The target is an archaeal (Euryarchaeota) inosine-5'-monophosphate dehydrogenase, possibly just one domain of it, and the starting binder is a nanobody. Every structure and every effect on binding described here is computed rather than measured.

Target sequence: MIKKLHAQDIMIQEVYVTSPDDLVAAAKLKMMRCNVGGLPVVDESELVGIITHRDILLAGGEALGLKVGDLMSKDPEVAEKSTPIMNITRIMAEKGYQRIPVVDNGNLVGLVTQSSLIRALAGLDD

Starting nanobody: EVQLVESGGGVVQPGGSLRLSCVASRIDFSKHSMAWYRQTPGNQRDWLATIRVSGRIWYADSVKGRFTVSRDNAKNTVYLQMNSLRPEDTALYYCRDKVTRYWGQGTLVTVSS

Computed backbone of the complex, before any changes:
């Protein structure tokens, strides 16, 4: 039942994103305004990275003038639409990730968060 | 089934250069982003570079300025030009198709005196 769910069954489909050509300052502002801790980075729909509030914090104030593509994680862990949620849960637990982008042929199609997983595992009251 | 075949590895002295090739088959190569990784014994594969369909490229900090990735869509081939090689560049080098997520089998690069 719950163990047979896949990323596409629980993922957020309207994902807040940024571009590698955006300023890090703009990405930080978007995280604050949208109340998210990180943004998938897309270039013409292809997932090319992920940038988080933690990345920006660790880089310091001079990082705000960089482009997102200069600071982002450039080989993020991803899931496919058919990835079982138990695999995603395992990755999050082992690596400490709070969010996993979902791709279809390299293109961003969704996002699985810890909240998404918790709601799915707790039942269908979401 | 996707096939990726790396070649061009070998033994070089520090400061030397090598050019690796990866020939892809059974994919629409011109529409796939490609990447290079390397692996030392006992460690996970480290990402080195990605080249998009558009020709846009990203590099890991550890190789930026020394390594150059390129592609030839007519030959279904991605290249890694490695310059100013160091002993710590000794590794098994892999290419990866970012769309299908398949790996090649790797080509060994050894940098030693």
């Amino acid at each position: 039942m719950i163990k047979k769910l896949h990323a596409q069954d629980i993922m957020i489909q309207e994902v807040y994103v940024t571009s590698p050509d955006d300023l890090v300052a703009a990405a930080k502002l978007k995280m604050m305004r949208c109340n998210v801790g990180g943004l998938p980075v897309v270039d013409e729909s292809e997932l090319v990275g992920i940038i988080t509030h933690r990345d920006i914090l660790l880089a310091g104030g001079e990082a705000l003038g960089l482009k997102v593509g200069d600071l982002m994680s450039k080989d993020p862990e991803v899931a496919e639409k058919s990835t079982p949620i138990m695999n995603i849960t395992r990755i999050m637990a082992e690596k400490g990730y709070q969010r996993i982008p979902v791709v279809d042929n390299g293109n961003l199609v969704g996002l699985v968060t810890q909240s998404s997983l918790i709601r799915a595992l707790a039942g269908l009251d979401d | 089934e996707v096939q990726l075949v790396e070649s061009g590895g070998g033994v070089v002295q520090p400061g030397g250069s090598l050019r690796l090739s990866c020939v892809a088959s059974r994919i629409d190569f011109s529409k796939h982003s490609m990447a290079w990784y390397r692996q030392t014994p006992g460690n996970q594969r480290d990402w080195l570079a990605t080249i998009r369909v558009s020709g846009r490229i990203w590099y890991a900090d550890s190789v930026k300025g020394r390594f150059t990735v390129s592609r030839d869509n007519a030959k279904n081939t991605v290249y890694l030009q490695m310059n100013s090689l160091r002993p710590e560049d000794t590794a098994l080098y892999y290419c990866r198709d970012k769309v299908t997520r398949y790996w090649g089998q790797g080509t060994l690069v050894t940098v030693s005196s």

Residues are numbered sequentially along each chain, not by an antibody scheme.

In the starting model, the nanobody's CDR2 faces an acidic patch. Its Arg52 forms salt bridges with target Asp43 and Glu46, hydrogen-bonds to the Asp43 backbone, and lies against both residues and Val48. Binder Arg56 pairs with target Asp21 and Asp43, while binder Trp58 rests on target Pro20, Val48, Met72 and Lys74. In CDR1, Ser33 hydrogen-bonds to target Glu46.

Framework Tyr37 hydrogen-bonds to target Asp75, and framework Trp47 lies against target Lys74 and Asp75. From CDR3, Lys98 and Arg101 form salt bridges with target Asp75 and Glu80 respectively, and Val99 contacts target Asn105.

## Candidate 1: Trp58Val

With Trp58Val in CDR2, predicted binding is far weaker than for the starting design. The tryptophan covers target Pro20, Val48, Met72 and Lys74, whereas the valine variant has no reliable placement on the target. Valine is hydrophobic too, but probably too short to span this surface.

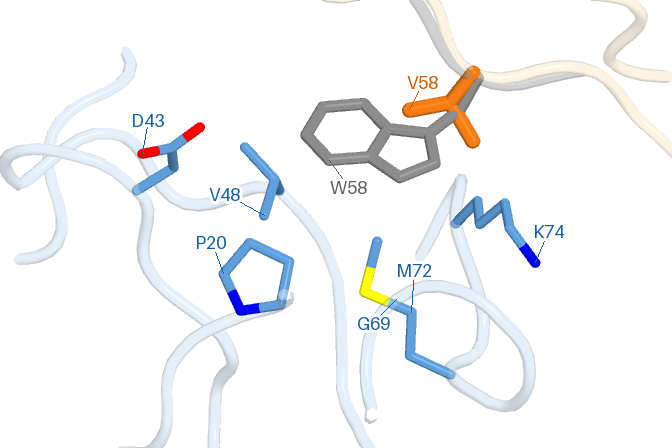
Trp58Val is overlaid on the starting pose near target Pro20, Val48, Met72 and Lys74, with the old side chain gray, the new one orange and target residues blue. The close-ups each come from a single predicted structure, whose polar contacts are dashed; the discussion ignores those that don't recur across predictions.

## Candidate 2: Arg56Gln + Tyr59Ile

The CDR2 pair Arg56Gln + Tyr59Ile is predicted to be strongly deleterious, and the model cannot settle on a complex. Glutamine lacks the charge that lets binder Arg56 pair with target Asp21 and Asp43. Binder Tyr59 has no consistent target contact, so the arginine is the likelier cause, though this candidate cannot separate the two.

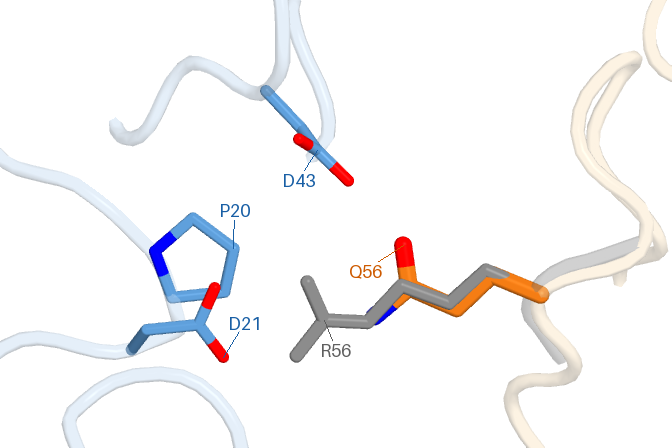
Arg56Gln is overlaid on the starting pose beside target Pro20, Asp21 and Asp43.

## Candidate 3: Trp58Phe

Trp58Phe greatly reduces predicted binding. The phenylalanine still lies against target Pro20, Val48 and Met72, but loses the tryptophan's contact with Lys74. The smaller ring may cover too little of the patch in this setting, although that loss seems modest for so large an effect.

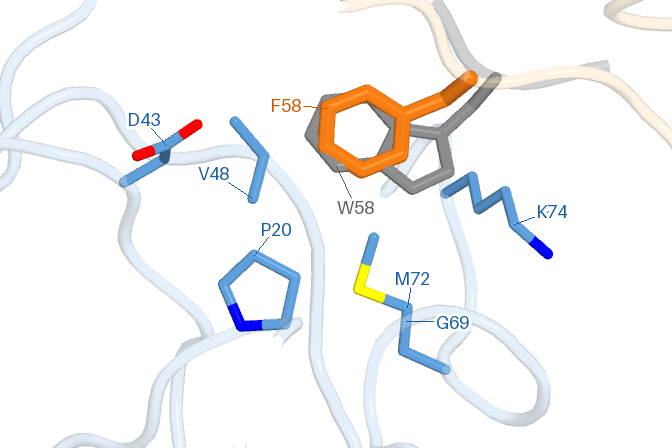
Trp58Phe is shown among target Pro20, Val48, Met72 and Lys74.

## Candidate 4: Arg56Asp

Predicted binding falls sharply with Arg56Asp, and no dependable pose emerges. The mutation puts a negative charge where the arginine pairs with target Asp21 and Asp43, so attraction probably gives way to repulsion.

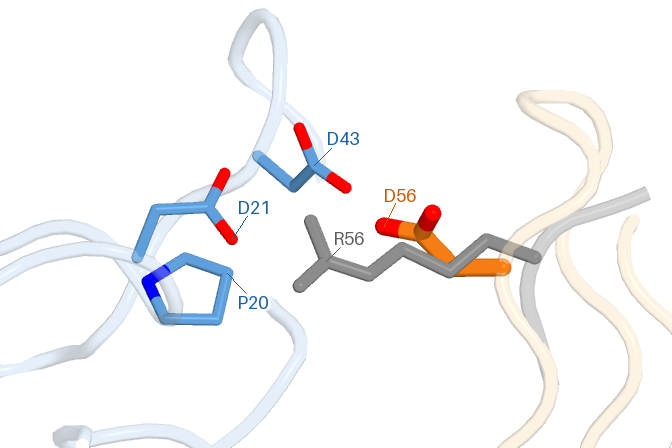
Arg56Asp is overlaid on the starting pose near target Asp21 and Asp43.

## Candidate 5: Ser33Lys

In CDR1, Ser33Lys makes predicted binding much weaker. The serine hydrogen-bonds to target Glu46, and lysine could in principle form a salt bridge there, yet the variant's placement is uncertain. A long side chain may not fit where the small hydroxyl sits.

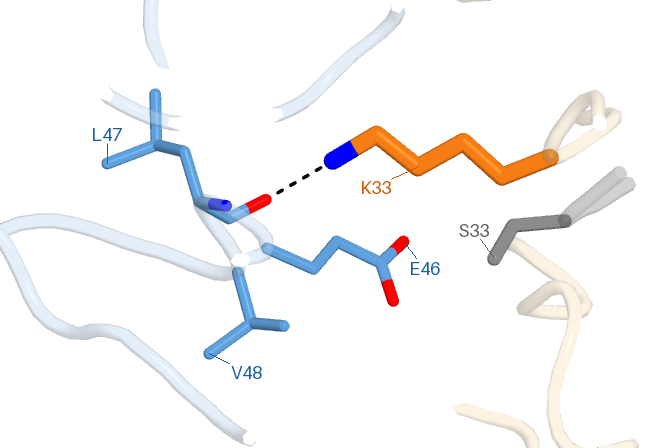
Ser33Lys is shown beside target Glu46, Leu47 and Val48.

## Candidate 6: Arg56Ser

Arg56Ser is predicted to be highly deleterious, leaving no trustworthy model of the complex. Serine has neither the reach nor the charge to pair with target Asp21 and Asp43. Since a neutral replacement also fares badly, losing the arginine appears costly even without added repulsion. The starting design is still the current lead.

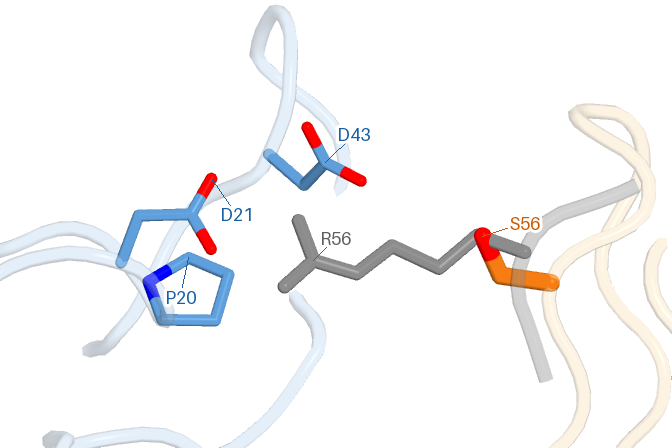
Arg56Ser is shown near target Pro20, Asp21 and Asp43.

## Candidate 7: Val53Leu

With Val53Leu in CDR2, predicted binding is improved. The valine has no lasting contact with the target, while the longer leucine just grazes target Glu46. Extra reach may help, but so light a contact does not fully explain the gain. This candidate becomes the current lead.

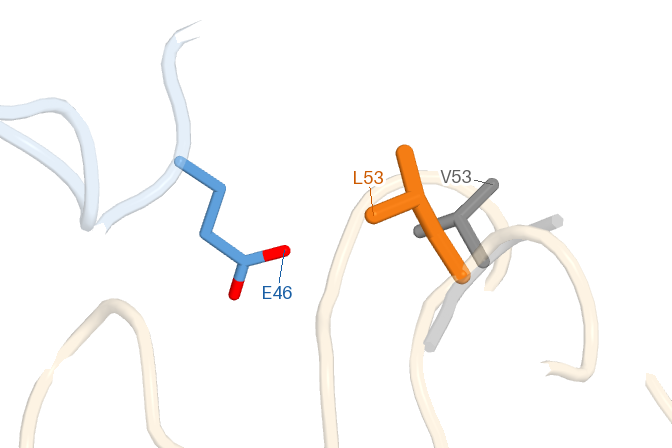
Val53Leu is shown next to target Glu46.

## Candidate 8: Arg52Gly

Added to the Leu53 lead, Arg52Gly is predicted to be beneficial. Glycine gives up the arginine's salt bridges to target Asp43 and Glu46, its backbone hydrogen bond and its packing on Val48, keeping only a faint contact with Glu46.

Its neighbors gain, however. Binder Leu53 now lies against target Glu46 and hydrogen-bonds to it through the backbone, and binder Ser54 hydrogen-bonds to target Asp43. Removing the long, charged side chain may let CDR2 settle closer to the target strand. The current lead now carries Gly52 and Leu53.

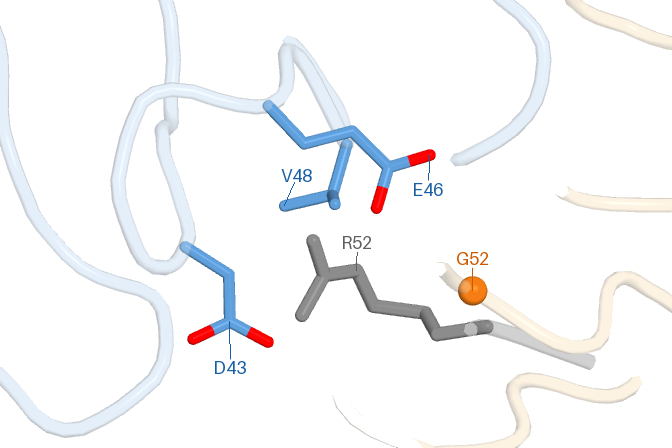
Arg52Gly is shown with target Asp43, Glu46 and Val48.

## Candidate 9: Ser33Glu

Ser33Glu leaves predicted binding far weaker than the current lead's, with no convincing pose. A carboxylate replaces the serine's hydrogen bond to target Glu46 and would be expected to repel that residue. Because lysine also does poorly here, size may matter as much as charge.

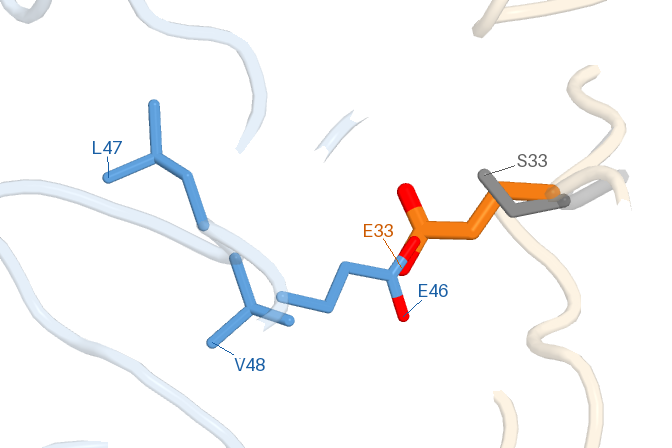
Ser33Glu is overlaid on the lead's pose beside target Glu46, Leu47 and Val48.

## Candidate 10: Trp58Gln + Lys98Arg

Combining Trp58Gln in CDR2 with Lys98Arg in CDR3 severely reduces predicted binding, and the complex cannot be modelled reliably. Polar glutamine is a poor substitute for a ring covering target Pro20, Val48, Met72 and Lys74. Arginine keeps the charge with which binder Lys98 pairs with target Asp75. Position 58 is therefore the likelier culprit, but neither mutation is tested alone.

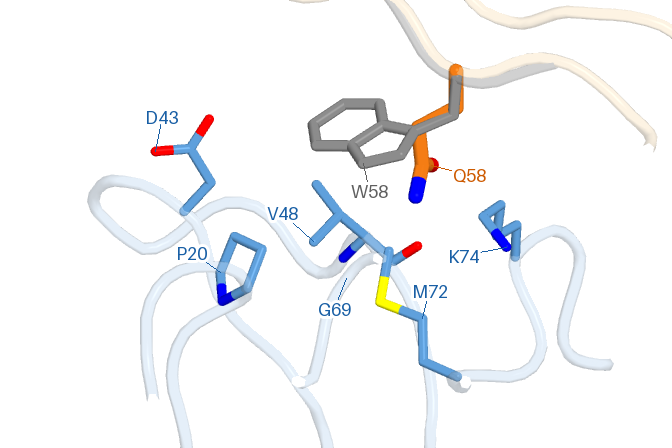
Trp58Gln is overlaid on the lead's pose among target Pro20, Val48, Met72 and Lys74.

## Candidate 11: Ser54Asp

The CDR2 mutation Ser54Asp is predicted to be strongly deleterious, and the nanobody's position becomes uncertain. The serine hydrogen-bonds to target Asp43. Aspartate cannot normally donate that bond, and probably repels both Asp43 and the adjacent target Glu44.

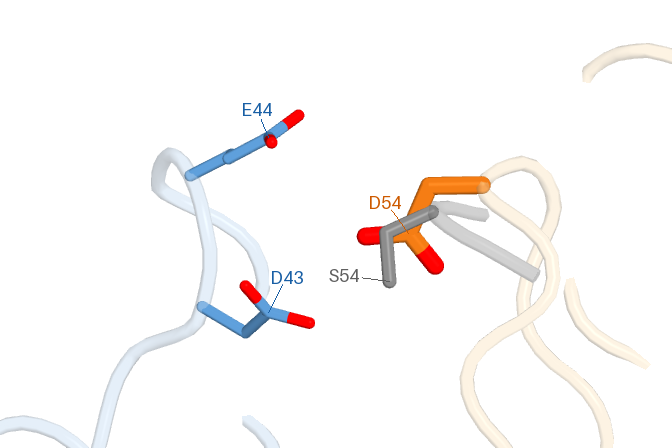
Ser54Asp is overlaid on the lead's pose near target Asp43 and Glu44.

## Candidate 12: Leu53Ser + Ser54Phe

Predicted binding is much weaker with Leu53Ser + Ser54Phe, which yields no credible pose. Serine at binder position 53 offers little of the leucine's surface for packing against target Glu46. Phenylalanine at 54 replaces the hydroxyl bonded to target Asp43 with a bulky nonpolar ring. Either change or both could be responsible.

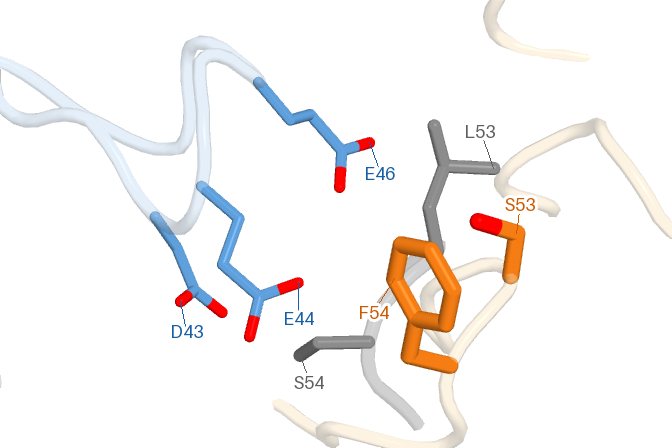
Leu53Ser + Ser54Phe is overlaid on the lead's pose beside target Asp43, Glu44 and Glu46.

## Candidate 13: Leu53Asn

Leu53Asn reduces predicted binding. The asparagine only brushes target Glu46, losing both the leucine's packing and its backbone hydrogen bond. Leucine's nonpolar bulk may rest on the glutamate's carbon chain and so hold the binder backbone in place, a job that a polar residue of similar shape seems to do less well.

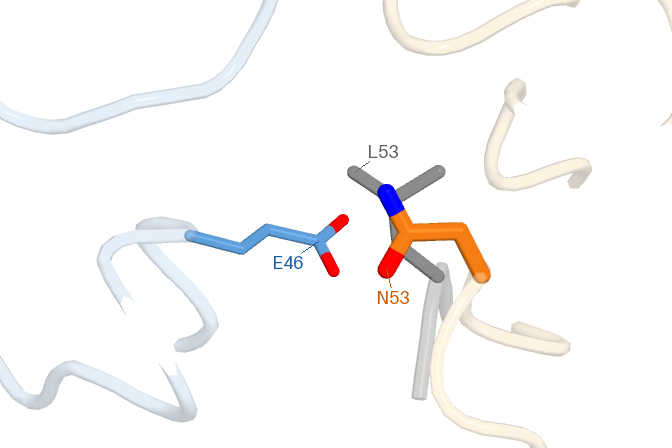
Leu53Asn is shown next to target Glu46.

## Candidate 14: Ser54Gly

With Ser54Gly, predicted binding is weaker. Glycine loses the hydrogen bond to target Asp43 and makes no consistent contact of its own. Binder Arg56 gains a salt bridge to Asp43 relative to the current lead, but this apparently does not compensate. The penalty is milder than for aspartate, which fits losing a bond without adding repulsion.

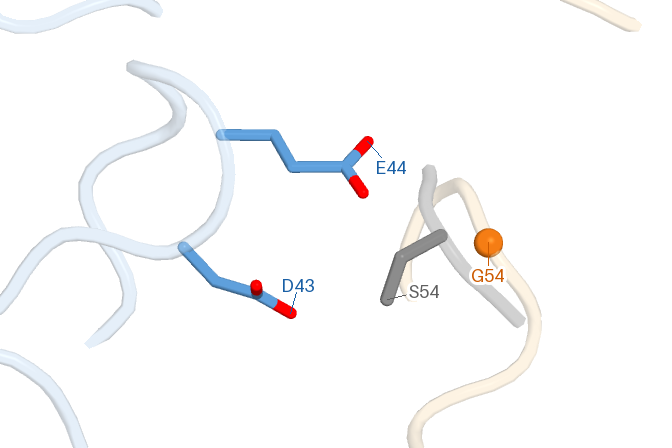
Ser54Gly is shown near target Asp43 and Glu44.

## Candidate 15: Gly52Tyr + Trp58Phe

Together, Gly52Tyr + Trp58Phe improve predicted binding over the Gly52, Leu53 lead. Where glycine hardly meets target Glu46, tyrosine lies against both Glu46 and Val48. The phenylalanine keeps the tryptophan's contacts with target Pro20, Val48, Met72 and Lys74, and adds Gly69 in a helix. Binder Arg56 also picks up the salt bridge to target Asp43.

Trp58Phe is strongly deleterious to predicted binding in the starting design, so its effect may depend on its neighbors. Both rings meet target Val48, and perhaps they share this surface well, but neither mutation can be credited alone. The current lead now carries Tyr52, Leu53 and Phe58.

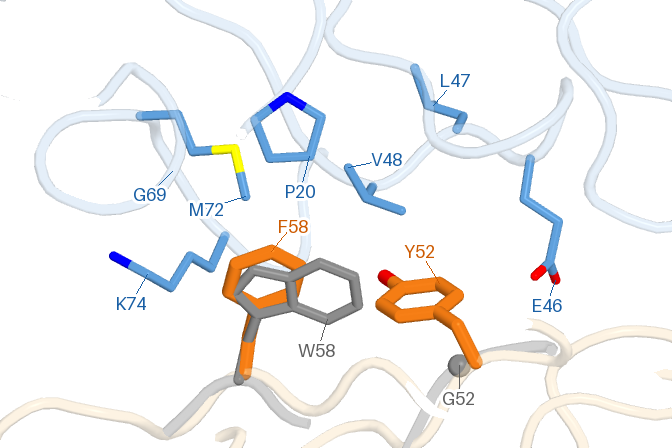
Gly52Tyr + Trp58Phe is shown with target Pro20, Glu46, Val48, Gly69, Met72 and Lys74.

## Candidate 16: Tyr52Val + Tyr59Glu

Tyr52Val + Tyr59Glu greatly weakens predicted binding. Valine does not maintain the tyrosine's packing on target Glu46 and Val48, and glutamate at binder position 59 loses a marginal contact with target Lys74. The nanobody shifts, breaking the contact of its Leu53 with target Glu46 and the salt bridges of its Arg56 and Arg101 to target Asp43 and Glu80. Losing the ring beside binder Phe58 may unsettle CDR2, but the added negative charge could also contribute.

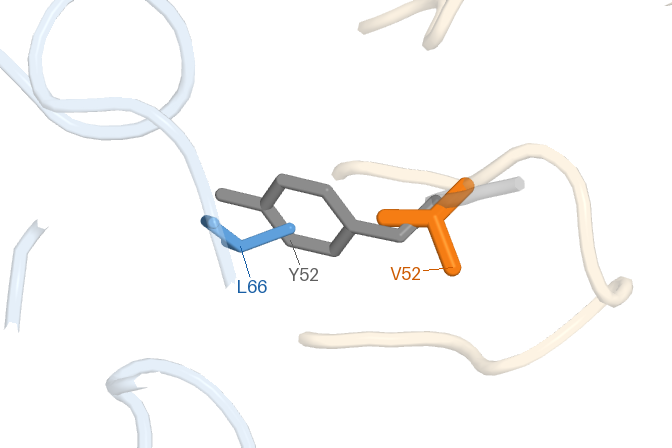
Tyr52Val is shown near target Leu66, with the previous binder overlaid on the new pose.

## The resulting design

Candidate 15 is the best design overall, differing from the start by Arg52Tyr + Val53Leu + Trp58Phe, all in CDR2. Its predicted binding is far stronger than the starting design's, and its interface is modelled with confidence.

Final nanobody: EVQLVESGGGVVQPGGSLRLSCVASRIDFSKHSMAWYRQTPGNQRDWLATIYLSGRIFYADSVKGRFTVSRDNAKNTVYLQMNSLRPEDTALYYCRDKVTRYWGQGTLVTVSS

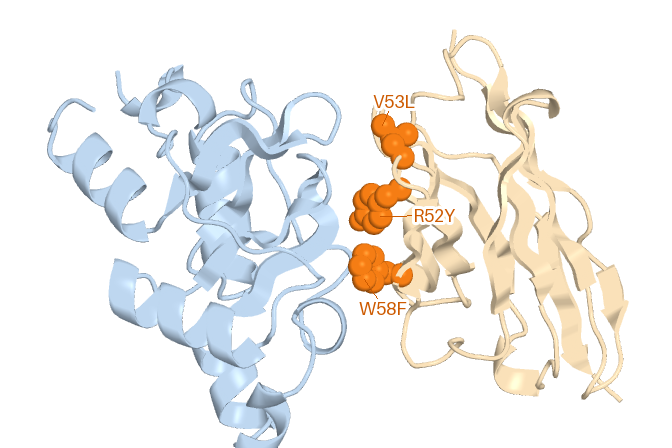
The whole final complex is shown with the target pale blue, the binder pale orange and the side chains of Arg52Tyr, Val53Leu and Trp58Phe as orange spheres.

## What this target wants from a binder

At the target's acidic patch, the predictions favor arginine at binder position 56, reaching target Asp21 and Asp43, and small hydroxyl side chains at 33 and 54, bonding to target Glu46 and Asp43. Leucine suits binder position 53, where it packs against target Glu46.

The target surface around Pro20, Val48, Met72 and Lys74 favors an aromatic ring at binder position 58. Tryptophan does better in the starting design, while phenylalanine does well alongside binder Tyr52 and Leu53. Binder Tyr37, Trp47 and Lys98 around target Asp75, Val99 at target Asn105, and Arg101 at target Glu80 complete the interface, though none is mutated on its own.

The predictions argue against acidic residues at binder positions 33, 54 and 56, neutral replacements for Arg56, polar residues at 53, and nonaromatic residues at 58. Positive charge is not automatically helpful against this acidic surface: lysine at binder position 33 is predicted to be deleterious, and predicted binding improves when binder Arg52 is removed despite its salt bridges.